The surface that the binder covered on its target, a DUF3211 domain-containing protein from Sulfolobaceae, centred on strands bearing aromatic side chains, with charged residues around them. The binder was a helical miniprotein of 63 residues.

Target sequence: MRVNIKFETSHEREVVFHILSDHTFFFKNFTPFKFIFPSDEENVFYIYGELSSLFSVFPAEAKVRKFVSPVKISYVMLFQPKLIKLPKEKELDMMYMGTEPNGSGKIEINEFLEVLIEYEGEKEKAIVSAIKKTIEKSKREFDEIIRKERIARHI

Starting binder sequence: SVEADVERAAGAAYRFSGGDREKEIRLIRGLLETLARNPQLLATPDNRRFAELVREVLRELEQ

Co-folded model of the target and the binder:
């Protein structure tokens, strides 16, 4: 499943594009993923979130690889919810057993602030919708979010 | 709840670690370091309590 969204902004596009390449900032402000874990590799990180569909909430977790060029930021996501079996007392929430989706996707941002969301796998509509809804919600405050970040970075 | 968020974060770190205790510790530390680098996130009582409880998880893992 594939969706496109465009950010409209009064800020300079080059500055905004640079800020959106900070994956901690981007995932925190523009995605439904709650936790971001660094890895030993600079451009690899892990994400966890509890995503909502119309009638349910499900956990989703992924390994993410970041690719950045002067014209494109690409966050390639691999959803692999159960790499190992955990002790029963740590995972016996029925919400987690058999509910975490497997799949792959990406979020790409170009120099014109057009955002492409792609995902294939389990819970396809729910995952794409959750990401899209979060981005659409944050668009309403986009310039304020960017303004605060520019102040914090002195740029 | 904040306690549920801590349980979810700790569980995710364990799963991402692949059962490697040293990697699990590094993941939990990394989460705390992200909060420390973004002090505006600690402005809310819920996020301060989250950080406190995650530090307790880290202490237990190190012992």
């Amino acid at each position: 499943m594939r969706v496109n969204i465009k950010f409209e902004t009064s800020h300079e596009r080059e500055v905004v594009f640079h800020i959106l390449s900070d994956h901690t900032f981007f995932f925190k402000n523009f995605t439904p993923f709650k936790f971001i874990f660094p890895s030993d590799e600079e451009n690899v990180f892990y994400i966890y979130g509890e995503l909502s569909s119309l009638f349910s909430v499900f956990p989703a977790e992924a390994k993410v690889r970041k690719f950045v060029s002067p014209v494109k930021i690409s966050y390639v996501m691999l959803f692999q919810p159960k790499l190992i079996k955990l002790p029963k007392e740590k995972e016996l929430d029925m919400m987690y057993m058999g509910t975490e989706p497997n799949g792959s996707g990406k979020i790409e941002i170009n120099e014109f602030l057009e955002v492409l969301i792609e995902y294939e796998g389990e819970k396809e509509k729910a995952i794409v919708s959750a990401i899209k809804k979060t981005i659409e919600k944050s668009k309403r405050e986009f310039d304020e979010i960017i303004r605060k970040e520019r102040i914090a970075r002195h740029i | 709840s904040v306690e549920a968020d801590v349980e979810r974060a700790a569980g995710a770190a364990y799963r991402f670690s692949g059962g490697d205790r040293e990697k699990e510790i590094r993941l939990i530390r990394g989460l705390l370091e992200t909060l420390a680098r973004n002090p505006q996130l600690l402005a809310t009582p819920d996020n301060r309590r989250f950080a406190e409880l995650v530090r307790e998880v880290l202490r237990e893992l190190e012992q």

All structures and binding changes described here were computed predictions, not experimental observations.

In the starting model, the binder's first helix lay across target F35, F37, Y46 and Y48 and formed salt bridges with nearby charges. The second helix also met target F37 and Y46, while the third reached target K28 and the fourth target F35. Each variant was made from, and compared with, the template, meaning the best design so far. The starting binder was the first template.

## Variant 1: D5Q

Of the template and the D5Q variant, the better predicted binder was the template. Binder D5, in the first helix, had formed a salt bridge with target K34 and rested against target F35. The variant could not be placed on the target with confidence. Glutamine can form hydrogen bonds but has no charge, so weaker attraction to the lysine may have contributed.

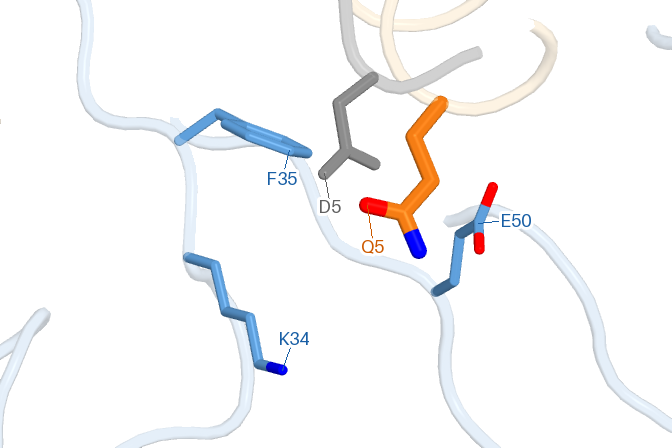
The D5Q edit, with the old side chain in gray, the new one in orange and target K34, F35 and E50 in blue. The close-ups each come from a single predicted structure, whose polar contacts are dashed; the description keeps to bonds found in a majority of the models.

## Variant 2: R15L

The R15L variant was predicted to associate far less readily than the template. From the first helix, binder R15 had paired with target E61 and touched target L86. No reliable arrangement emerged with leucine, which might have suited the nonpolar neighbour but offered the glutamate no opposite charge.

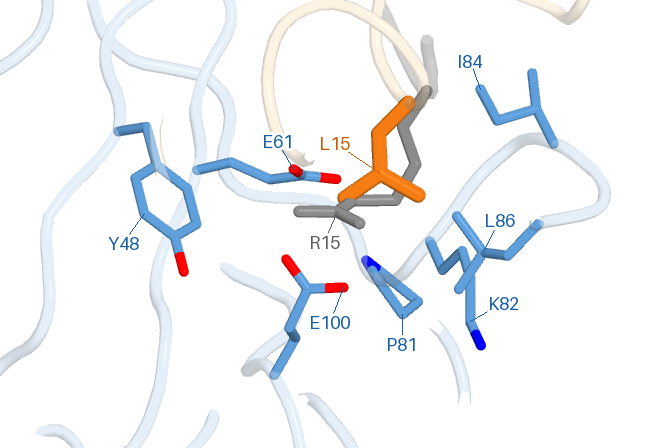
The R15L edit among target residues including Y48, E61 and L86.

## Variant 3: R8F

What R8F produced was much weaker predicted binding. Binder R8, also in the first helix, had lain against target Y48 and formed salt bridges with target E50 and D93. The variant's position was uncertain. A phenyl ring can contact a tyrosine, but it probably could not replace a positive charge beside acidic residues.

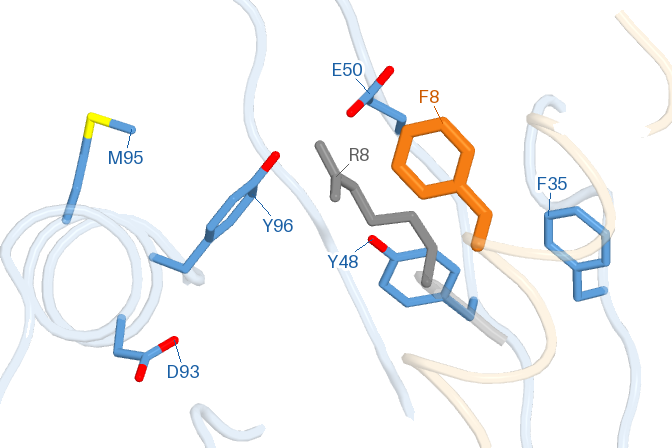
The R8F edit near target residues including Y48, E50 and D93.

## Variant 4: A9F

With A9F, the modelled complex seemed far more loosely bound. The methyl group of binder A9 had sat against target F35, and the variant had no dependable binding geometry. The first helix probably approached the target too closely here to admit a ring.

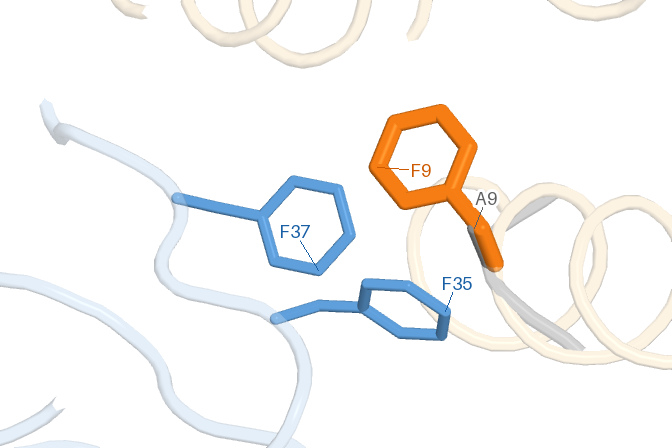
The A9F variant laid onto the template's pose, with target F35 and F37.

## Variant 5: D5Y

When the binder was modified by D5Y, its predicted affinity fell sharply. Aspartate's contacts with target K34 and F35 gave way to an unresolved interface. Like glutamine, tyrosine removed the negative charge, and its bulk may have accounted for the larger penalty.

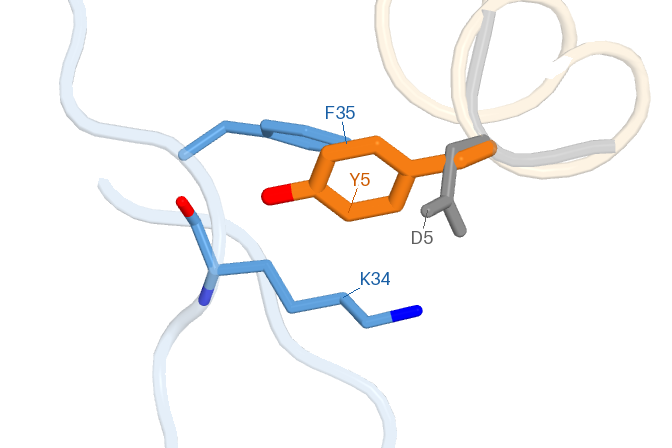
The D5Y variant laid onto the template's pose, with target K34 and F35.

## Variant 6: L27M

Between the template and the L27M variant, the better predicted binder was the variant, by a wide margin. Leucine at this second-helix position had contacted target F37 and Y46, and methionine met the same residues, so the partners alone did not explain the gain. An unbranched, flexible chain with a polarizable sulfur may have fitted the rings more closely. This variant became the template.

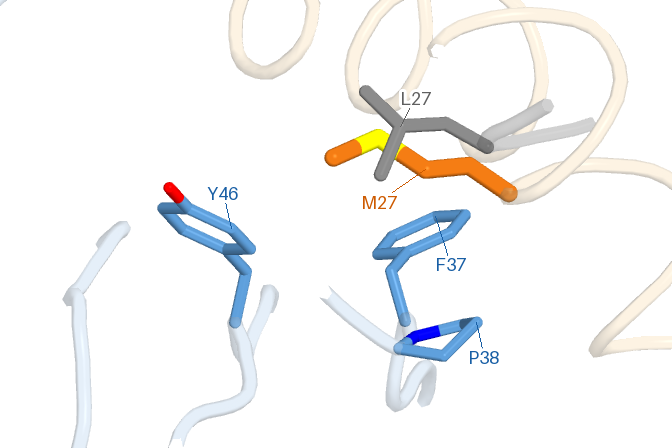
The L27M edit beside target F37, P38 and Y46.

## Variant 7: F16P

The F16P variant was expected to associate far less readily than the template. Binder F16, late in the first helix, had spread across target F37, Y46, I47 and E61. With proline, no trustworthy complex was obtained. Proline lacks both the broad aromatic face and the backbone NH that a helix uses for hydrogen bonding, and either loss could have mattered.

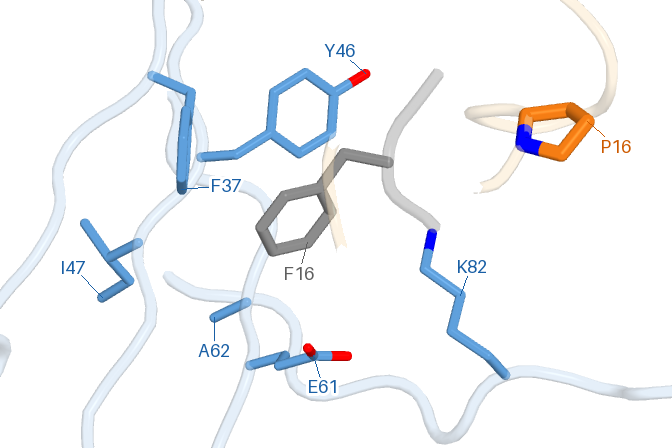
The F16P variant laid onto the template's pose, with target residues including F37, Y46, I47 and E61.

## Variant 8: M27V

M27V produced far weaker computed binding. Binder M27 had reached target F37 and Y46, whereas the valine variant could not be reliably positioned. Valine is shorter than both methionine and leucine and branches next to the backbone, so it plausibly fell short of the rings.

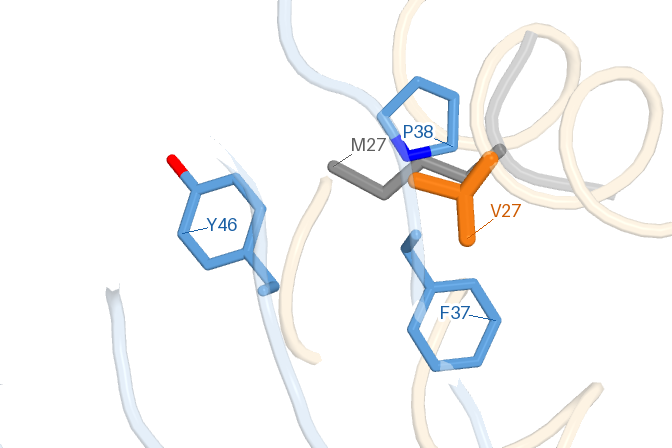
The M27V variant laid onto the template's pose, with target F37, P38 and Y46.

## Variant 9: A9T

With A9T, the predicted complex seemed much looser. Binder A9 had touched target F35, but threonine's contacts could not be established. Together with A9F, this suggested that the position had little spare room, although threonine's polarity and lower helix propensity may also have counted.

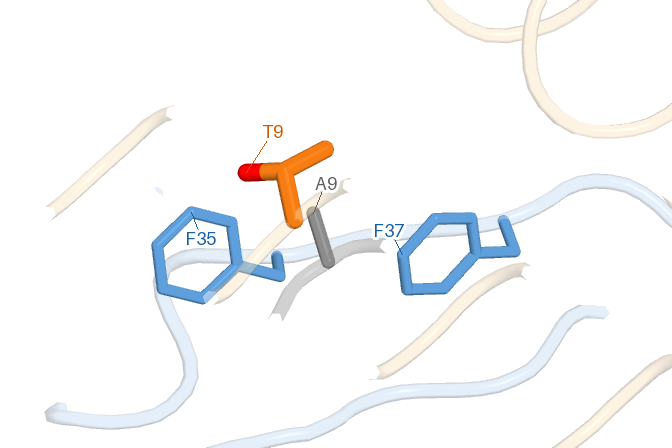
The A9T edit beside target F35 and F37.

## Variant 10: L31K

After the L31K edit, predicted affinity dropped steeply. Binder L31, in the second helix, had leaned on target F37, and the variant found no convincing placement. Lysine probably brought a charge into a nonpolar contact, where shedding its surrounding water would be costly.

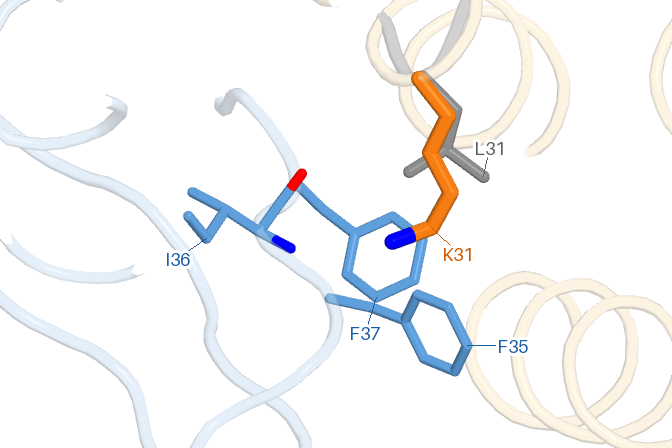
The L31K variant laid onto the template's pose, with target F35, I36 and F37.

## Variant 11: L35Y

Of the template and the L35Y variant, the variant was predicted to bind better. Binder L35, in the second helix, had made no consistent contact with the target, and tyrosine only grazed target K28. So faint a contact did not explain the improvement. The edit joined L27M in the template.

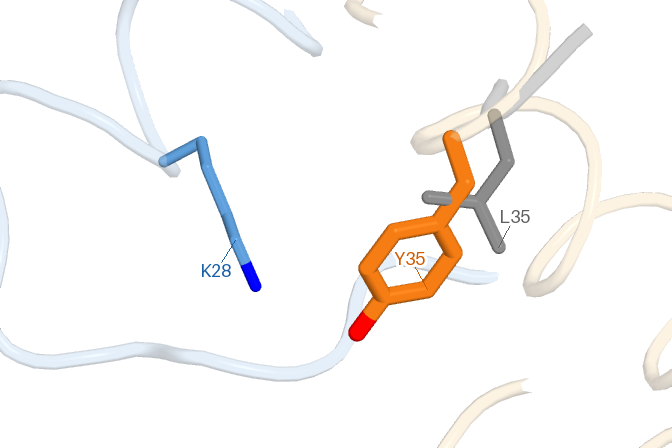
The L35Y edit near target K28.

## Variant 12: Y14Q

The Y14Q variant was predicted to associate less readily than the template. Binder Y14, in the first helix, had rested on L86 in a target loop, while glutamine kept no lasting contact. Binder T34 also lost its contact with target T24. The ring apparently supplied a nonpolar surface for the leucine that a polar amide could not match.

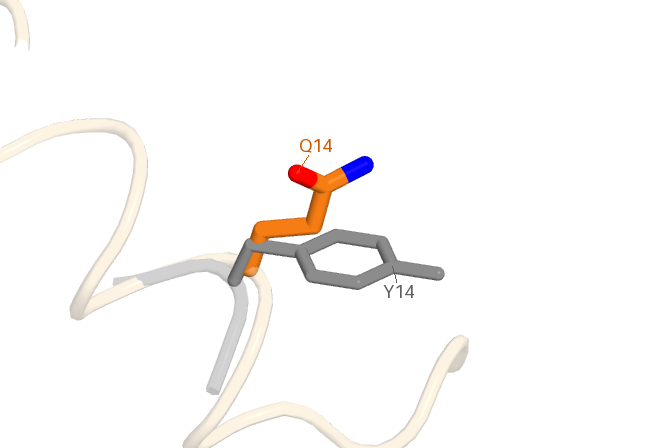
The Y14Q edit, with the template laid onto the variant's pose and no target residue close enough to be drawn.

## Variant 13: L41Q

What L41Q produced was tighter predicted binding. Binder L41, in the third helix, had lain against target K28. Glutamine kept that contact and added a hydrogen bond to the lysine, and binder T34 gained one to it as well. Lysine has a hydrocarbon stem and a charged tip, and glutamine may have suited it by engaging both. The template now carried L27M, L35Y and L41Q.

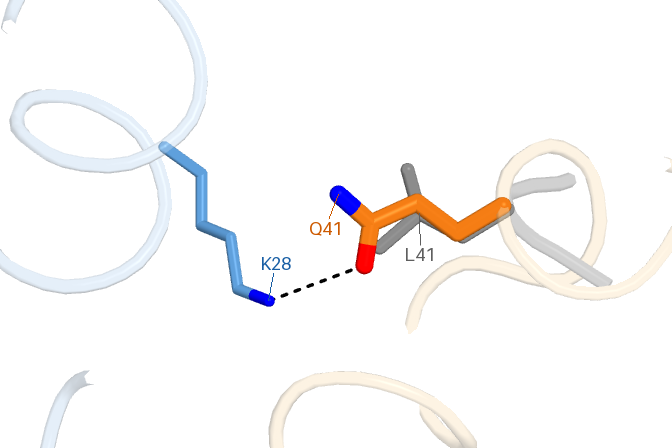
The L41Q edit beside target K28.

## Variant 14: F50E

With F50E, the modelled complex seemed about as tightly bound as before. Glutamate touched target F35 from the fourth helix, as phenylalanine had. Elsewhere, binder T34 gained packing against target K28, binder D5 lost its salt bridge to target K34, and binder A12 lost contact with target F37. A ring thus appeared unnecessary here, and the salt bridge alone might not explain the earlier preference for binder D5. The template was retained.

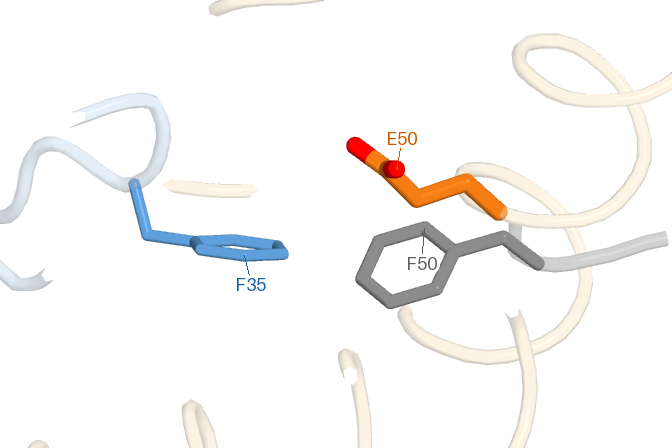
The F50E edit beside target F35.

## Variant 15: R37N

When the binder was modified by R37N, its predicted affinity held roughly steady. Binder R37, in the second helix, had formed a salt bridge with target D22 and touched target T24, but also lay near the like charge of target R153. Asparagine made no persistent contact. Binder T34 gained packing against target K28, while binder Q41 lost its hydrogen bond to that lysine. Lost attraction and relieved repulsion may have roughly cancelled. The edit was not kept.

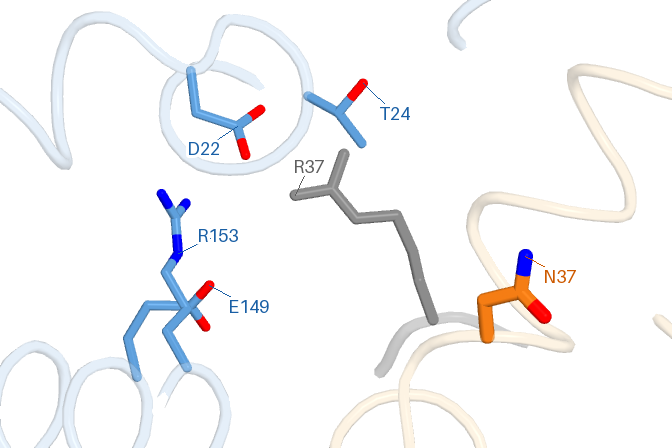
The R37N edit with target D22, T24, E149 and R153.

## Variant 16: M27F

Of the template and the M27F variant, the template was by far the better predicted binder. Methionine had fitted against target F37 and Y46, but phenylalanine left the complex poorly defined. A rigid ring was probably too bulky there. Since leucine and valine also trailed methionine, shape seemed to matter beyond hydrophobicity.

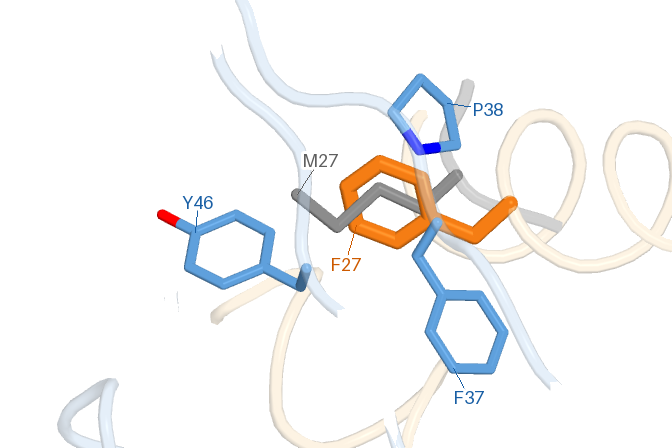
The M27F variant laid onto the template's pose, with target F37, P38 and Y46.

## The final design and the target's preferences

The best design overall carried L27M, L35Y and L41Q. It was predicted to bind far better than the starting binder, with a confidently modelled interface.

Final binder sequence: SVEADVERAAGAAYRFSGGDREKEIRMIRGLLETYARNPQQLATPDNRRFAELVREVLRELEQ

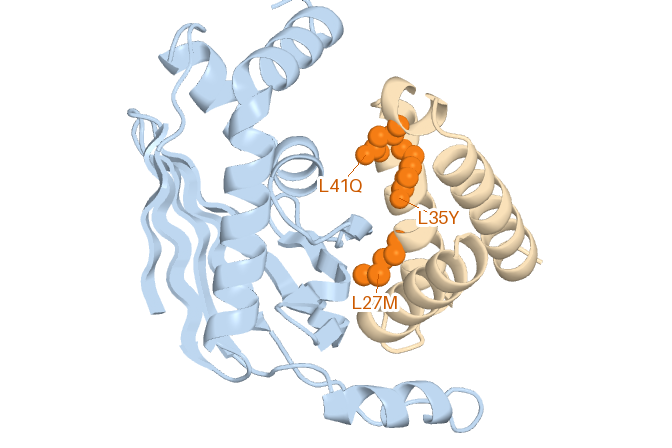
The whole final complex, with the target in pale blue, the binder in pale orange and the side chains changed by L27M, L35Y and L41Q as orange spheres.

The predictions favored a closely fitted nonpolar core over target F35, F37 and Y46. On the binder, this meant a small alanine at 9, a broad phenylalanine at 16, a flexible methionine at 27 and a leucine at 31. Around that core they favored complementary charges, with binder D5, R8 and R15 facing target K34, E50 and E61, respectively. At the edges, they preferred binder Y14 against target L86, a hydrogen-bonding glutamine at binder position 41 beside target K28 and, for unclear reasons, tyrosine at binder position 35.

Binder positions 37 and 50 each tolerated the one replacement tried. The binder changes to avoid, by these predictions, were larger residues at 9, a short branched chain or an aromatic ring at 27, proline at 16, lysine at 31, glutamine at 14, and neutral replacements for the charges at 5, 8 and 15.